# Redesigning a nanobody against a nucleotidyltransferase

One lysine stands out on this Campylobacterales nucleotidyltransferase: the starting nanobody meets it with aromatic packing, a hydrogen bond and a salt bridge.

Target: MNEKELILHKLILLKPEISKEYHITSIALFGSFARGEQTPNSDVDVLVDFSDTPDLLRFIELEEKIKAVLGRNVDLVPRRKLRAELFEQIENEKIAV

Starting nanobody: QVQLVESGGGVVQPGRSLRLSCAASGSTFDIFGIGWYRQAPGKQRELVASIFTVGDIPNYADSVKGRFTISRDNSKNTMYLQMNSLKPEDTAVYYCYAKQLGIRGGRVIRTVGYWGQGTQVTVSS

A model of the two together, with the target as the first chain:
């Protein structure tokens, strides 16, 4: 199982728990891992959307939980905080979980 | 890059108030979360209060709810923490924190957290 497939597998397994706890409506991998351009030191870029936006304390807690499961640094990006042009770029490369 | 500078700490008696300031400078675009942390001697740093900077309702740790108020003045790029009814257990170094999207060539390349240097708050009789 390659590194991208392992990351996706872990996210798929984690998704039910965190979706219930944090009101997540979608999770996707994007960035270098999604493009297959990652290095050994690359962060895992994760796009999330919520039906009920968490406060920053909860958001950081979620980021740390994902980081702990993946064993790598995670850049958790809230969909609703993105400018439109950034979102369009991410939509073109993302891999839904 | 973003620099955060806290001010307004000091020594006060229990039951009194202090107002902390966090001034942000540098490339402050695409900051999507700001907050206050504190660290008491021998303890881990804990999040005290936070907001997402666009349209979000402020949130507080249970230990400060009803006593502390976070606010901001966008014209000065400054965040505030109003601390009322201070207790000895509020004694700590208070740090301001901001979370930013790192953008290069129109792409999100990382998320970055920035810390201020801290300001000491001491509540003692």
């Amino acid at each position: 199982m390659n590194e991208k497939e392992l990351i996706l597998h872990k996210l798929i397994l984690l998704k039910p728990e965190i979706s219930k706890e944090y009101h997540i409506t979608s999770i996707a991998l994007f960035g270098s891992f999604a493009r297959g351009e990652q290095t050994p030191n690359s962060d895992v870029d994760v796009l999330v959307d919520f039906s009920d936006t968490p406060d920053l304390l909860r958001f950081i807690e979620l980021e740390e939980k994902i980081k702990a499961v993946l064993g790598r640094n995670v850049d958790l990006v809230p969909r609703r905080k993105l400018r439109a042009e950034l979102f369009e770029q991410i939509e073109n490369e993302k891999i839904a979980v | 890059q973003v620099q955060l500078v806290e001010s307004g700490g000091g020594v006060v008696q229990p039951g009194r108030s202090l107002r902390l300031s966090c001034a942000a400078s540098g490339s402050t675009f695409d900051i999507f979360g700001i907050g206050w942390y504190r660290q008491a001697p021998g303890k881990q740093r804990e999040l005290v209060a936070s907001i997402f900077t666009v349209g979000d309702i402020p949130n507080y740790a249970d230990s400060v709810k009803g006593r502390f108020t976070i606010s901001r003045d966008n014209s000065k790029n400054t965040m505030y923490l109003q601390m009322n009814s201070l207790k000895p257990e509020d004694t700590a170094v208070y740090y301001c924190y901001a979370k930013q999207l790192g953008i290069r060539g129109g792409r999100v390349i990382r998320t970055v957290g920035y810390w201020g240097q801290g300001t000491q708050v001491t509540v003692s009789s």

That lysine is the target's Lys81. Numbering is sequential along each chain, not by an antibody scheme. Every structure and binding effect here is computed, not measured. All replacements are in the binder, and each trial modifies the running best, initially the starting nanobody.

## Trial 1

Problem: Does N59R/R107N/V108W hurt or help predicted binding?

Solution: It hurts. Originally, binder Asn59 rests on target Asp55, while in CDR3 Arg107 pairs with target Glu93 and Val108 lies against target Phe30. The variant has no reliable pose. Removing a salt bridge or adding tryptophan's bulk could be responsible.

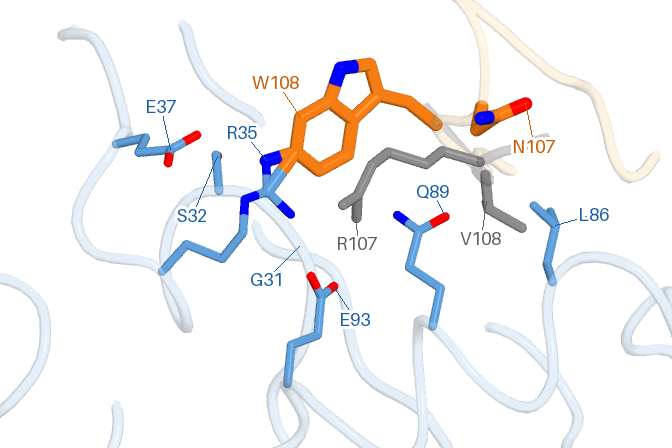
R107N/V108W near target Arg35, Leu86, Gln89 and Glu93, with old side chains gray, new ones orange and target residues blue. Only one of the repeated predictions is pictured each time, with dashes for its possible hydrogen bonds; the description keeps to bonds found in a majority of the models.

## Trial 2

Problem: If we make F32I/I57V/G106Q, do we lose predicted affinity?

Solution: No, we gain it, making this the running best. In CDR1, Ile32 keeps target Phe59 and Pro78 but releases Lys81, which now hydrogen-bonds to binder Thr53. Val57 adds contact with target Thr53 and Asp55, and Gln106 settles against target Leu86. No single replacement can claim the credit.

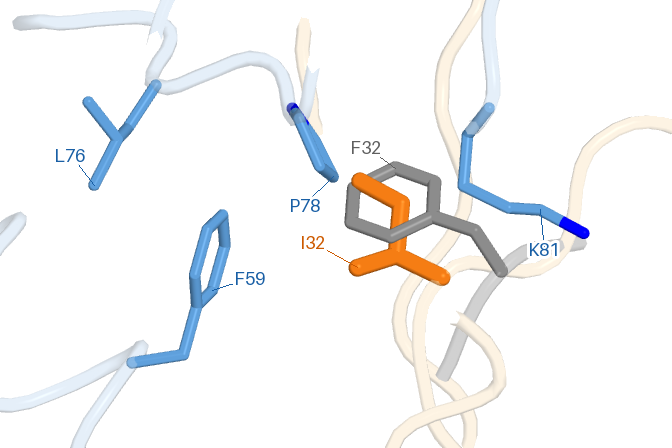
F32I beside target Phe59, Leu76, Pro78 and Lys81.

## Trial 3

Problem: With T28L/I31M/Q106G, would the modelled binder hold on more firmly?

Solution: No, less firmly. Neither Leu28 nor Met31 makes steady contact, and Gly106 only grazes target Leu86 and Gln89. Hydrogen bonds from binder Thr53 to target Lys81 and binder Thr111 to target Asp75 disappear, which may contribute.

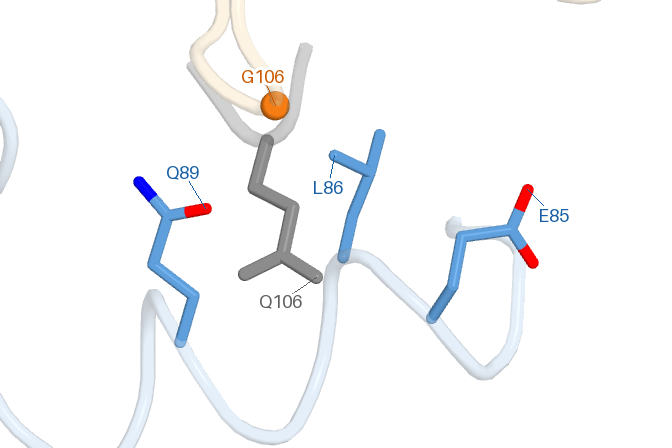
Q106G near target Glu85, Leu86 and Gln89.

## Trial 4

Problem: Tighter or looser predicted binding after T28L/F29D?

Solution: Neither, really, so the running best stands. Binder position 28 stays off the target, and Asp29 gives up only phenylalanine's faint touch on target Arg83, forming no salt bridge in return.

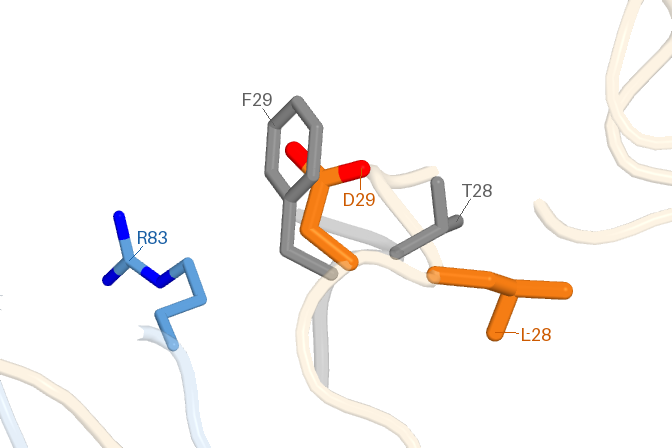
T28L/F29D near target Arg83.

## Trial 5

Problem: Should I34G/V57M be considered a predicted downgrade from the running best?

Solution: Yes, a large one. Binder Ile34 brushes target Leu56 and Val57 sits on target Thr53 and Asp55, but the variant cannot be placed confidently. Glycine might hollow out the nanobody's core, or methionine might crowd the interface.

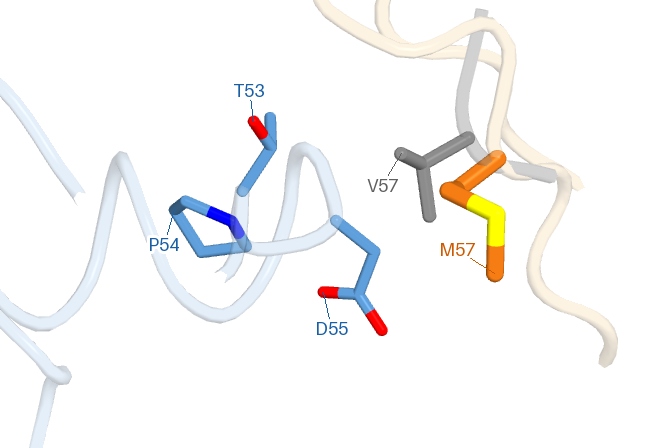
V57M near target Thr53, Pro54 and Asp55.

## Trial 6

Problem: Q106G/R110G: keep or toss, going by predicted binding?

Solution: Keep; it improves and becomes the running best. Gly106 gives up packing on target Leu86, and position 110 only skims target aspartates before and after. However, binder Val108 now reaches target Leu86 and Ile90. Glycine may let CDR3 bend toward this hydrophobic patch. Since Q106G also appears in trial 3's setback, R110G is the likelier contributor.

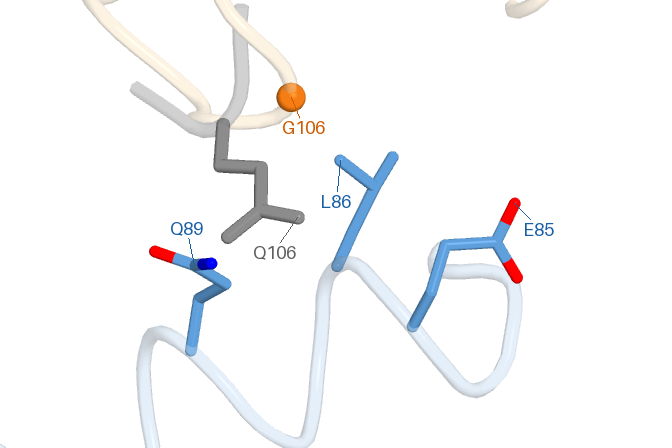
Q106G beside target Glu85, Leu86 and Gln89.

## Trial 7

Problem: Does I31M/G113D hurt or help predicted binding?

Solution: It helps greatly, giving a new running best. Met31 keeps isoleucine's backbone hydrogen bond to target Lys81, and Asp113 makes no steady contact. Elsewhere, binder Tyr97 gains packing on target Leu56 and Ile60, and binder Leu101 on target Leu82. The effect seems indirect, as the replaced residues' own contacts do not explain it.

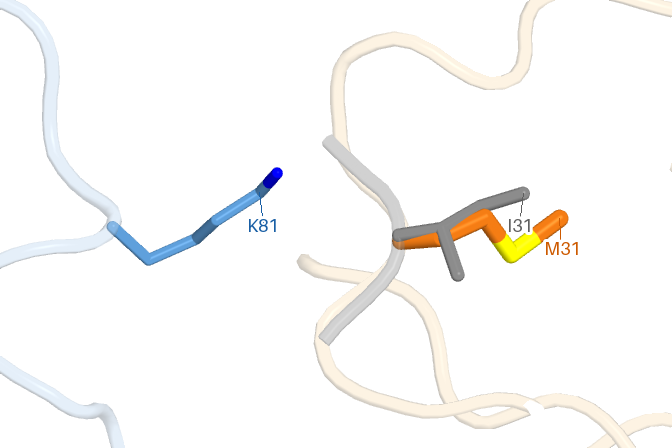
I31M beside target Lys81.

## Trial 8

Problem: If we make T53L/I103V, do we lose predicted affinity?

Solution: No, it holds about level, and the running best stays. Lacking a hydroxyl, binder Leu53 drops the hydrogen bond to target Lys81, which thus appears dispensable. The shorter Val103 still reaches target Leu86.

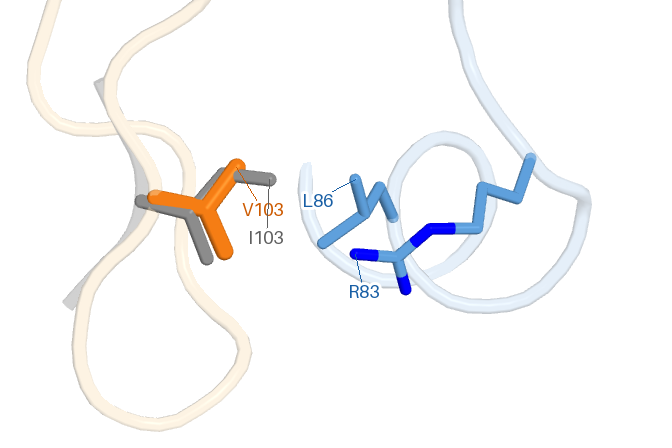
I103V near target Arg83 and Leu86.

## Trial 9

Problem: With F29E/T53D/T111N, would the modelled binder hold on more firmly?

Solution: No, less firmly. Asp53 gains a salt bridge to target Lys81, and Asn111 trades its side-chain hydrogen bond to target Asp75 for bonds to target Glu63 and Leu76's backbone. Glu29 loses phenylalanine's backbone bond to Lys81. Perhaps the new bonds fail to repay the cost of shedding water from polar groups.

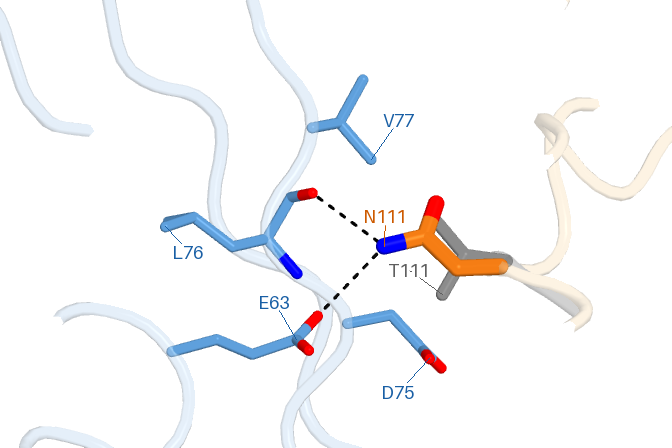
T111N among target Glu63, Asp75, Leu76 and Val77.

## Trial 10

Problem: Tighter or looser predicted binding after V54P/I103V?

Solution: Neither, so nothing carries forward. In CDR2, Val54 touches target Thr53, Pro78, Arg80 and Lys81, whereas proline retains only Pro78, apparently at little cost. Val103 again keeps target Leu86.

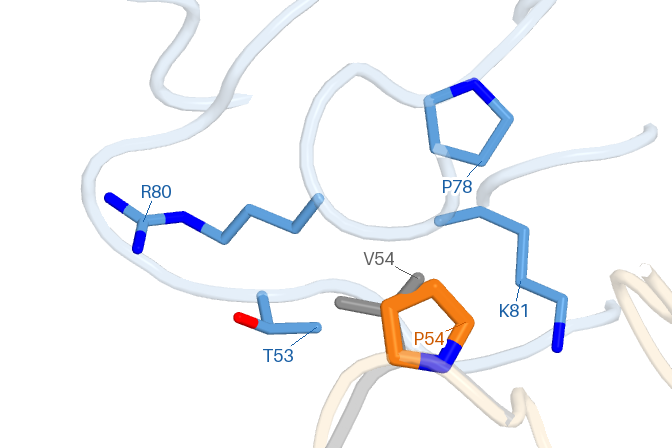
V54P among target Thr53, Pro78, Arg80 and Lys81.

## Trial 11

Problem: Is D30T/S50T a predicted downgrade from the running best?

Solution: Yes. Binder Asp30's salt bridge to target Arg83 gives way to threonine resting on target Lys81. Thr50 touches target Leu56 as serine does. The lost charge pair is the clearer suspect, though the extra methyl at 50 could also crowd.

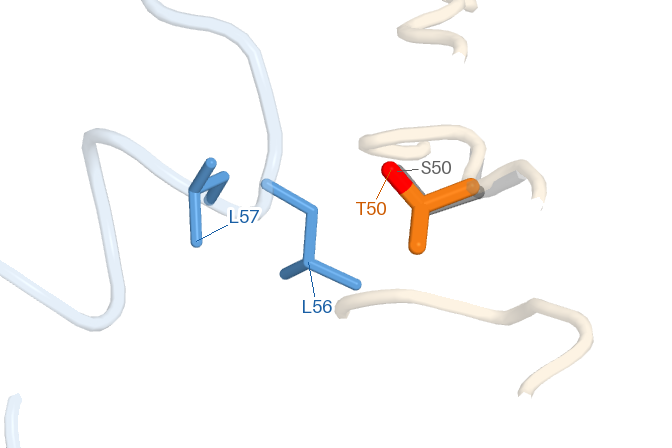
S50T near target Leu56 and Leu57.

## Trial 12

Problem: Y97W/G110A: keep or toss, going by predicted binding?

Solution: Toss; it worsens sharply. Trp97 covers target Leu56 and Ile60 as tyrosine does, and Ala110 just grazes target Asp75. Yet binder Leu101, Gly106 and Val108 lose their holds on target Leu82, Gln89 and Leu86, respectively. Either enlargement could be displacing CDR3.

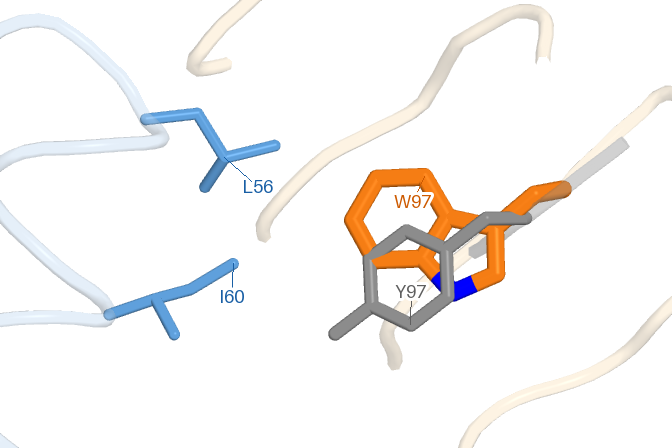
Y97W against target Leu56 and Ile60.

## Trial 13

Problem: Does M31I/G110R hurt or help predicted binding?

Solution: It hurts. Ile31 loses the backbone bond to target Lys81, and Arg110 skims target Asp43 and Asp75 without forming a salt bridge. The same three CDR3 contacts vanish as in trial 12, pointing toward the loss of Gly110.

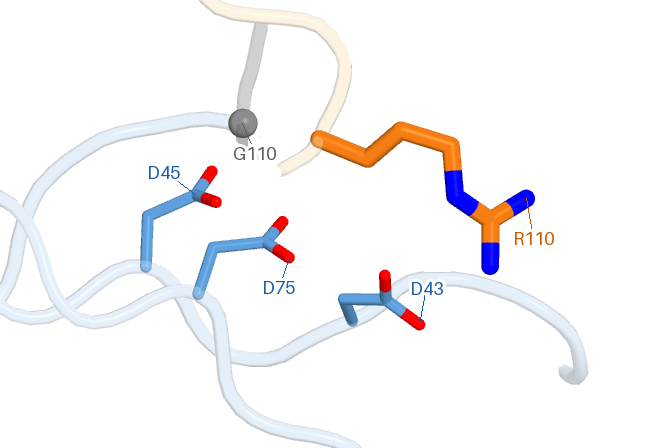
G110R near target Asp43, Asp45 and Asp75.

## Trial 14

Problem: If we make V108A/G110V, do we lose predicted affinity?

Solution: Yes, it falls. Ala108 loses valine's contacts with target Phe30, Leu86 and Ile90, though binder Ile109 takes over the first two. Val110 hardly reaches target Asp75, and binder Arg107's salt bridge to target Glu93 breaks. CDR3 seems to rearrange.

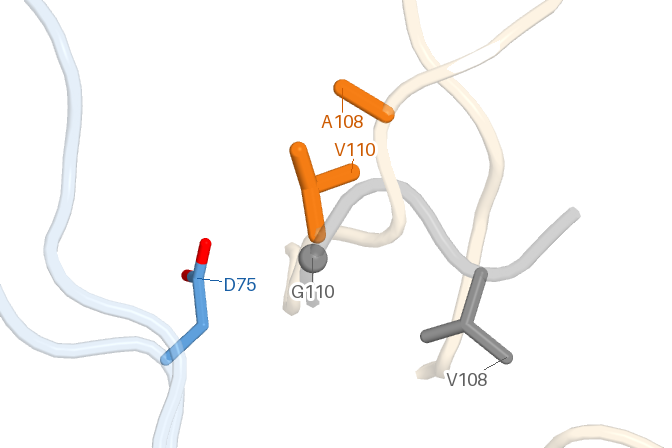
V108A/G110V near target Asp75, with the old binder overlaid on the new pose.

## Trial 15

Problem: With V54P/G102L, would the modelled binder hold on more firmly?

Solution: No, about as firmly, leaving the running best unchanged. Pro54 keeps target Pro78, Arg80 and Lys81, losing only target Thr53. Leu102, like glycine, finds no steady partner for its position.

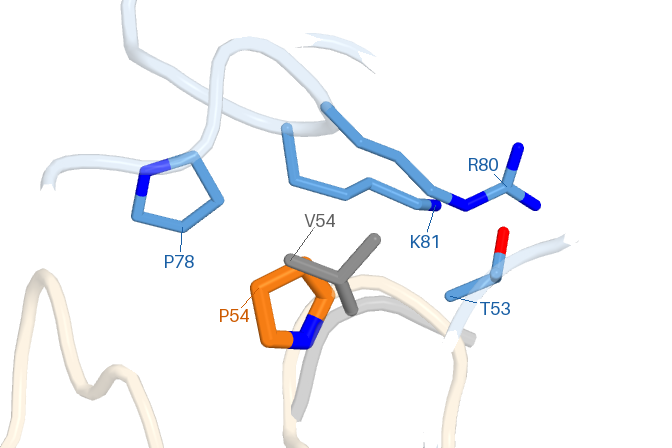
V54P beside target Thr53, Pro78, Arg80 and Lys81.

## Trial 16

Problem: Tighter or looser predicted binding after M31I/T53L?

Solution: Neither, and the running best stands. Ile31 keeps the backbone bond to target Lys81, while Leu53 again forfeits threonine's bond. Tolerance of Ile31 further implicates Arg110 in trial 13, and hints that Asp113 matters in trial 7, though neither is tested alone.

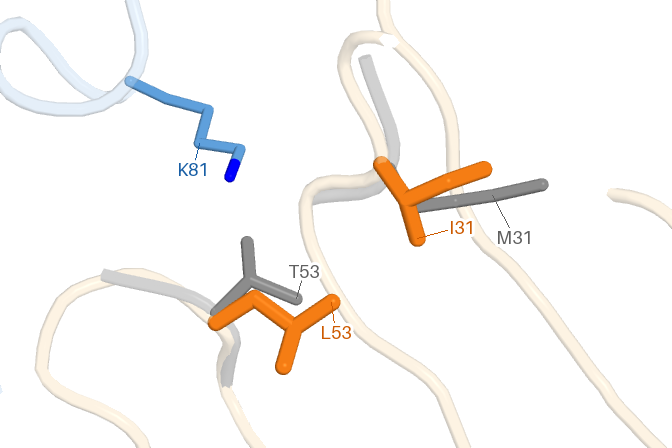
M31I/T53L beside target Lys81.

## What this target wants from a binder

The overall best comes from trial 7: QVQLVESGGGVVQPGRSLRLSCAASGSTFDMIGIGWYRQAPGKQRELVASIFTVGDVPNYADSVKGRFTISRDNSKNTMYLQMNSLKPEDTAVYYCYAKQLGIRGGRVIGTVDYWGQGTQVTVSS

It differs from the start by I31M/F32I/I57V/R110G/G113D and is predicted to bind far better, with a confidently modelled interface.

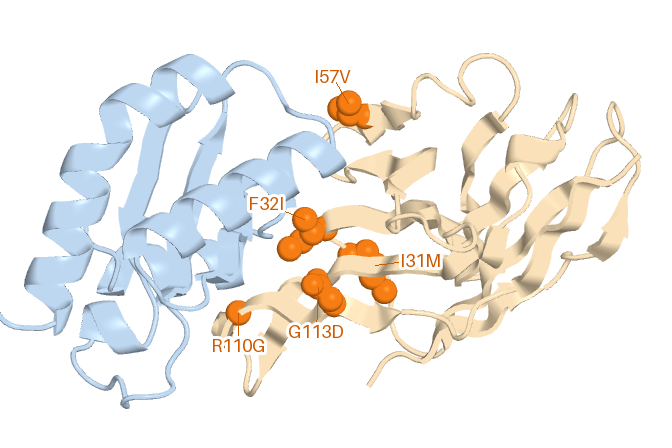
The final complex, target pale blue and binder pale orange, with side chains that differ from the start as orange spheres.

The predictions favor two hydrophobic contact areas. Binder Ile32, Leu47, Phe52 and Tyr97 cover target Leu56, Leu57, Phe59, Ile60 and Pro78. Binder Leu101, Ile103 and Val108 supply aliphatic side chains for target Phe30, Val77, Leu82, Leu86 and Ile90.

Around these, the favored design pairs binder Asp30, Lys99 and Arg107 with target Arg83, Glu63 and Glu93, respectively. Binder Thr111 hydrogen-bonds to target Asp75, and the CDR1 backbone to Lys81. Glycine is favored at binder position 110, and Asp113 is worth retaining despite its unexplained role. Binder Ile31, Leu53, Pro54 and Val103 appear tolerated.

The predictions argue against a side chain at 110, tryptophan at 97 or 108, alanine at 108, glycine at 34, and removing the charges at 30 or 107. Each of these warnings rests on replacements made in combination.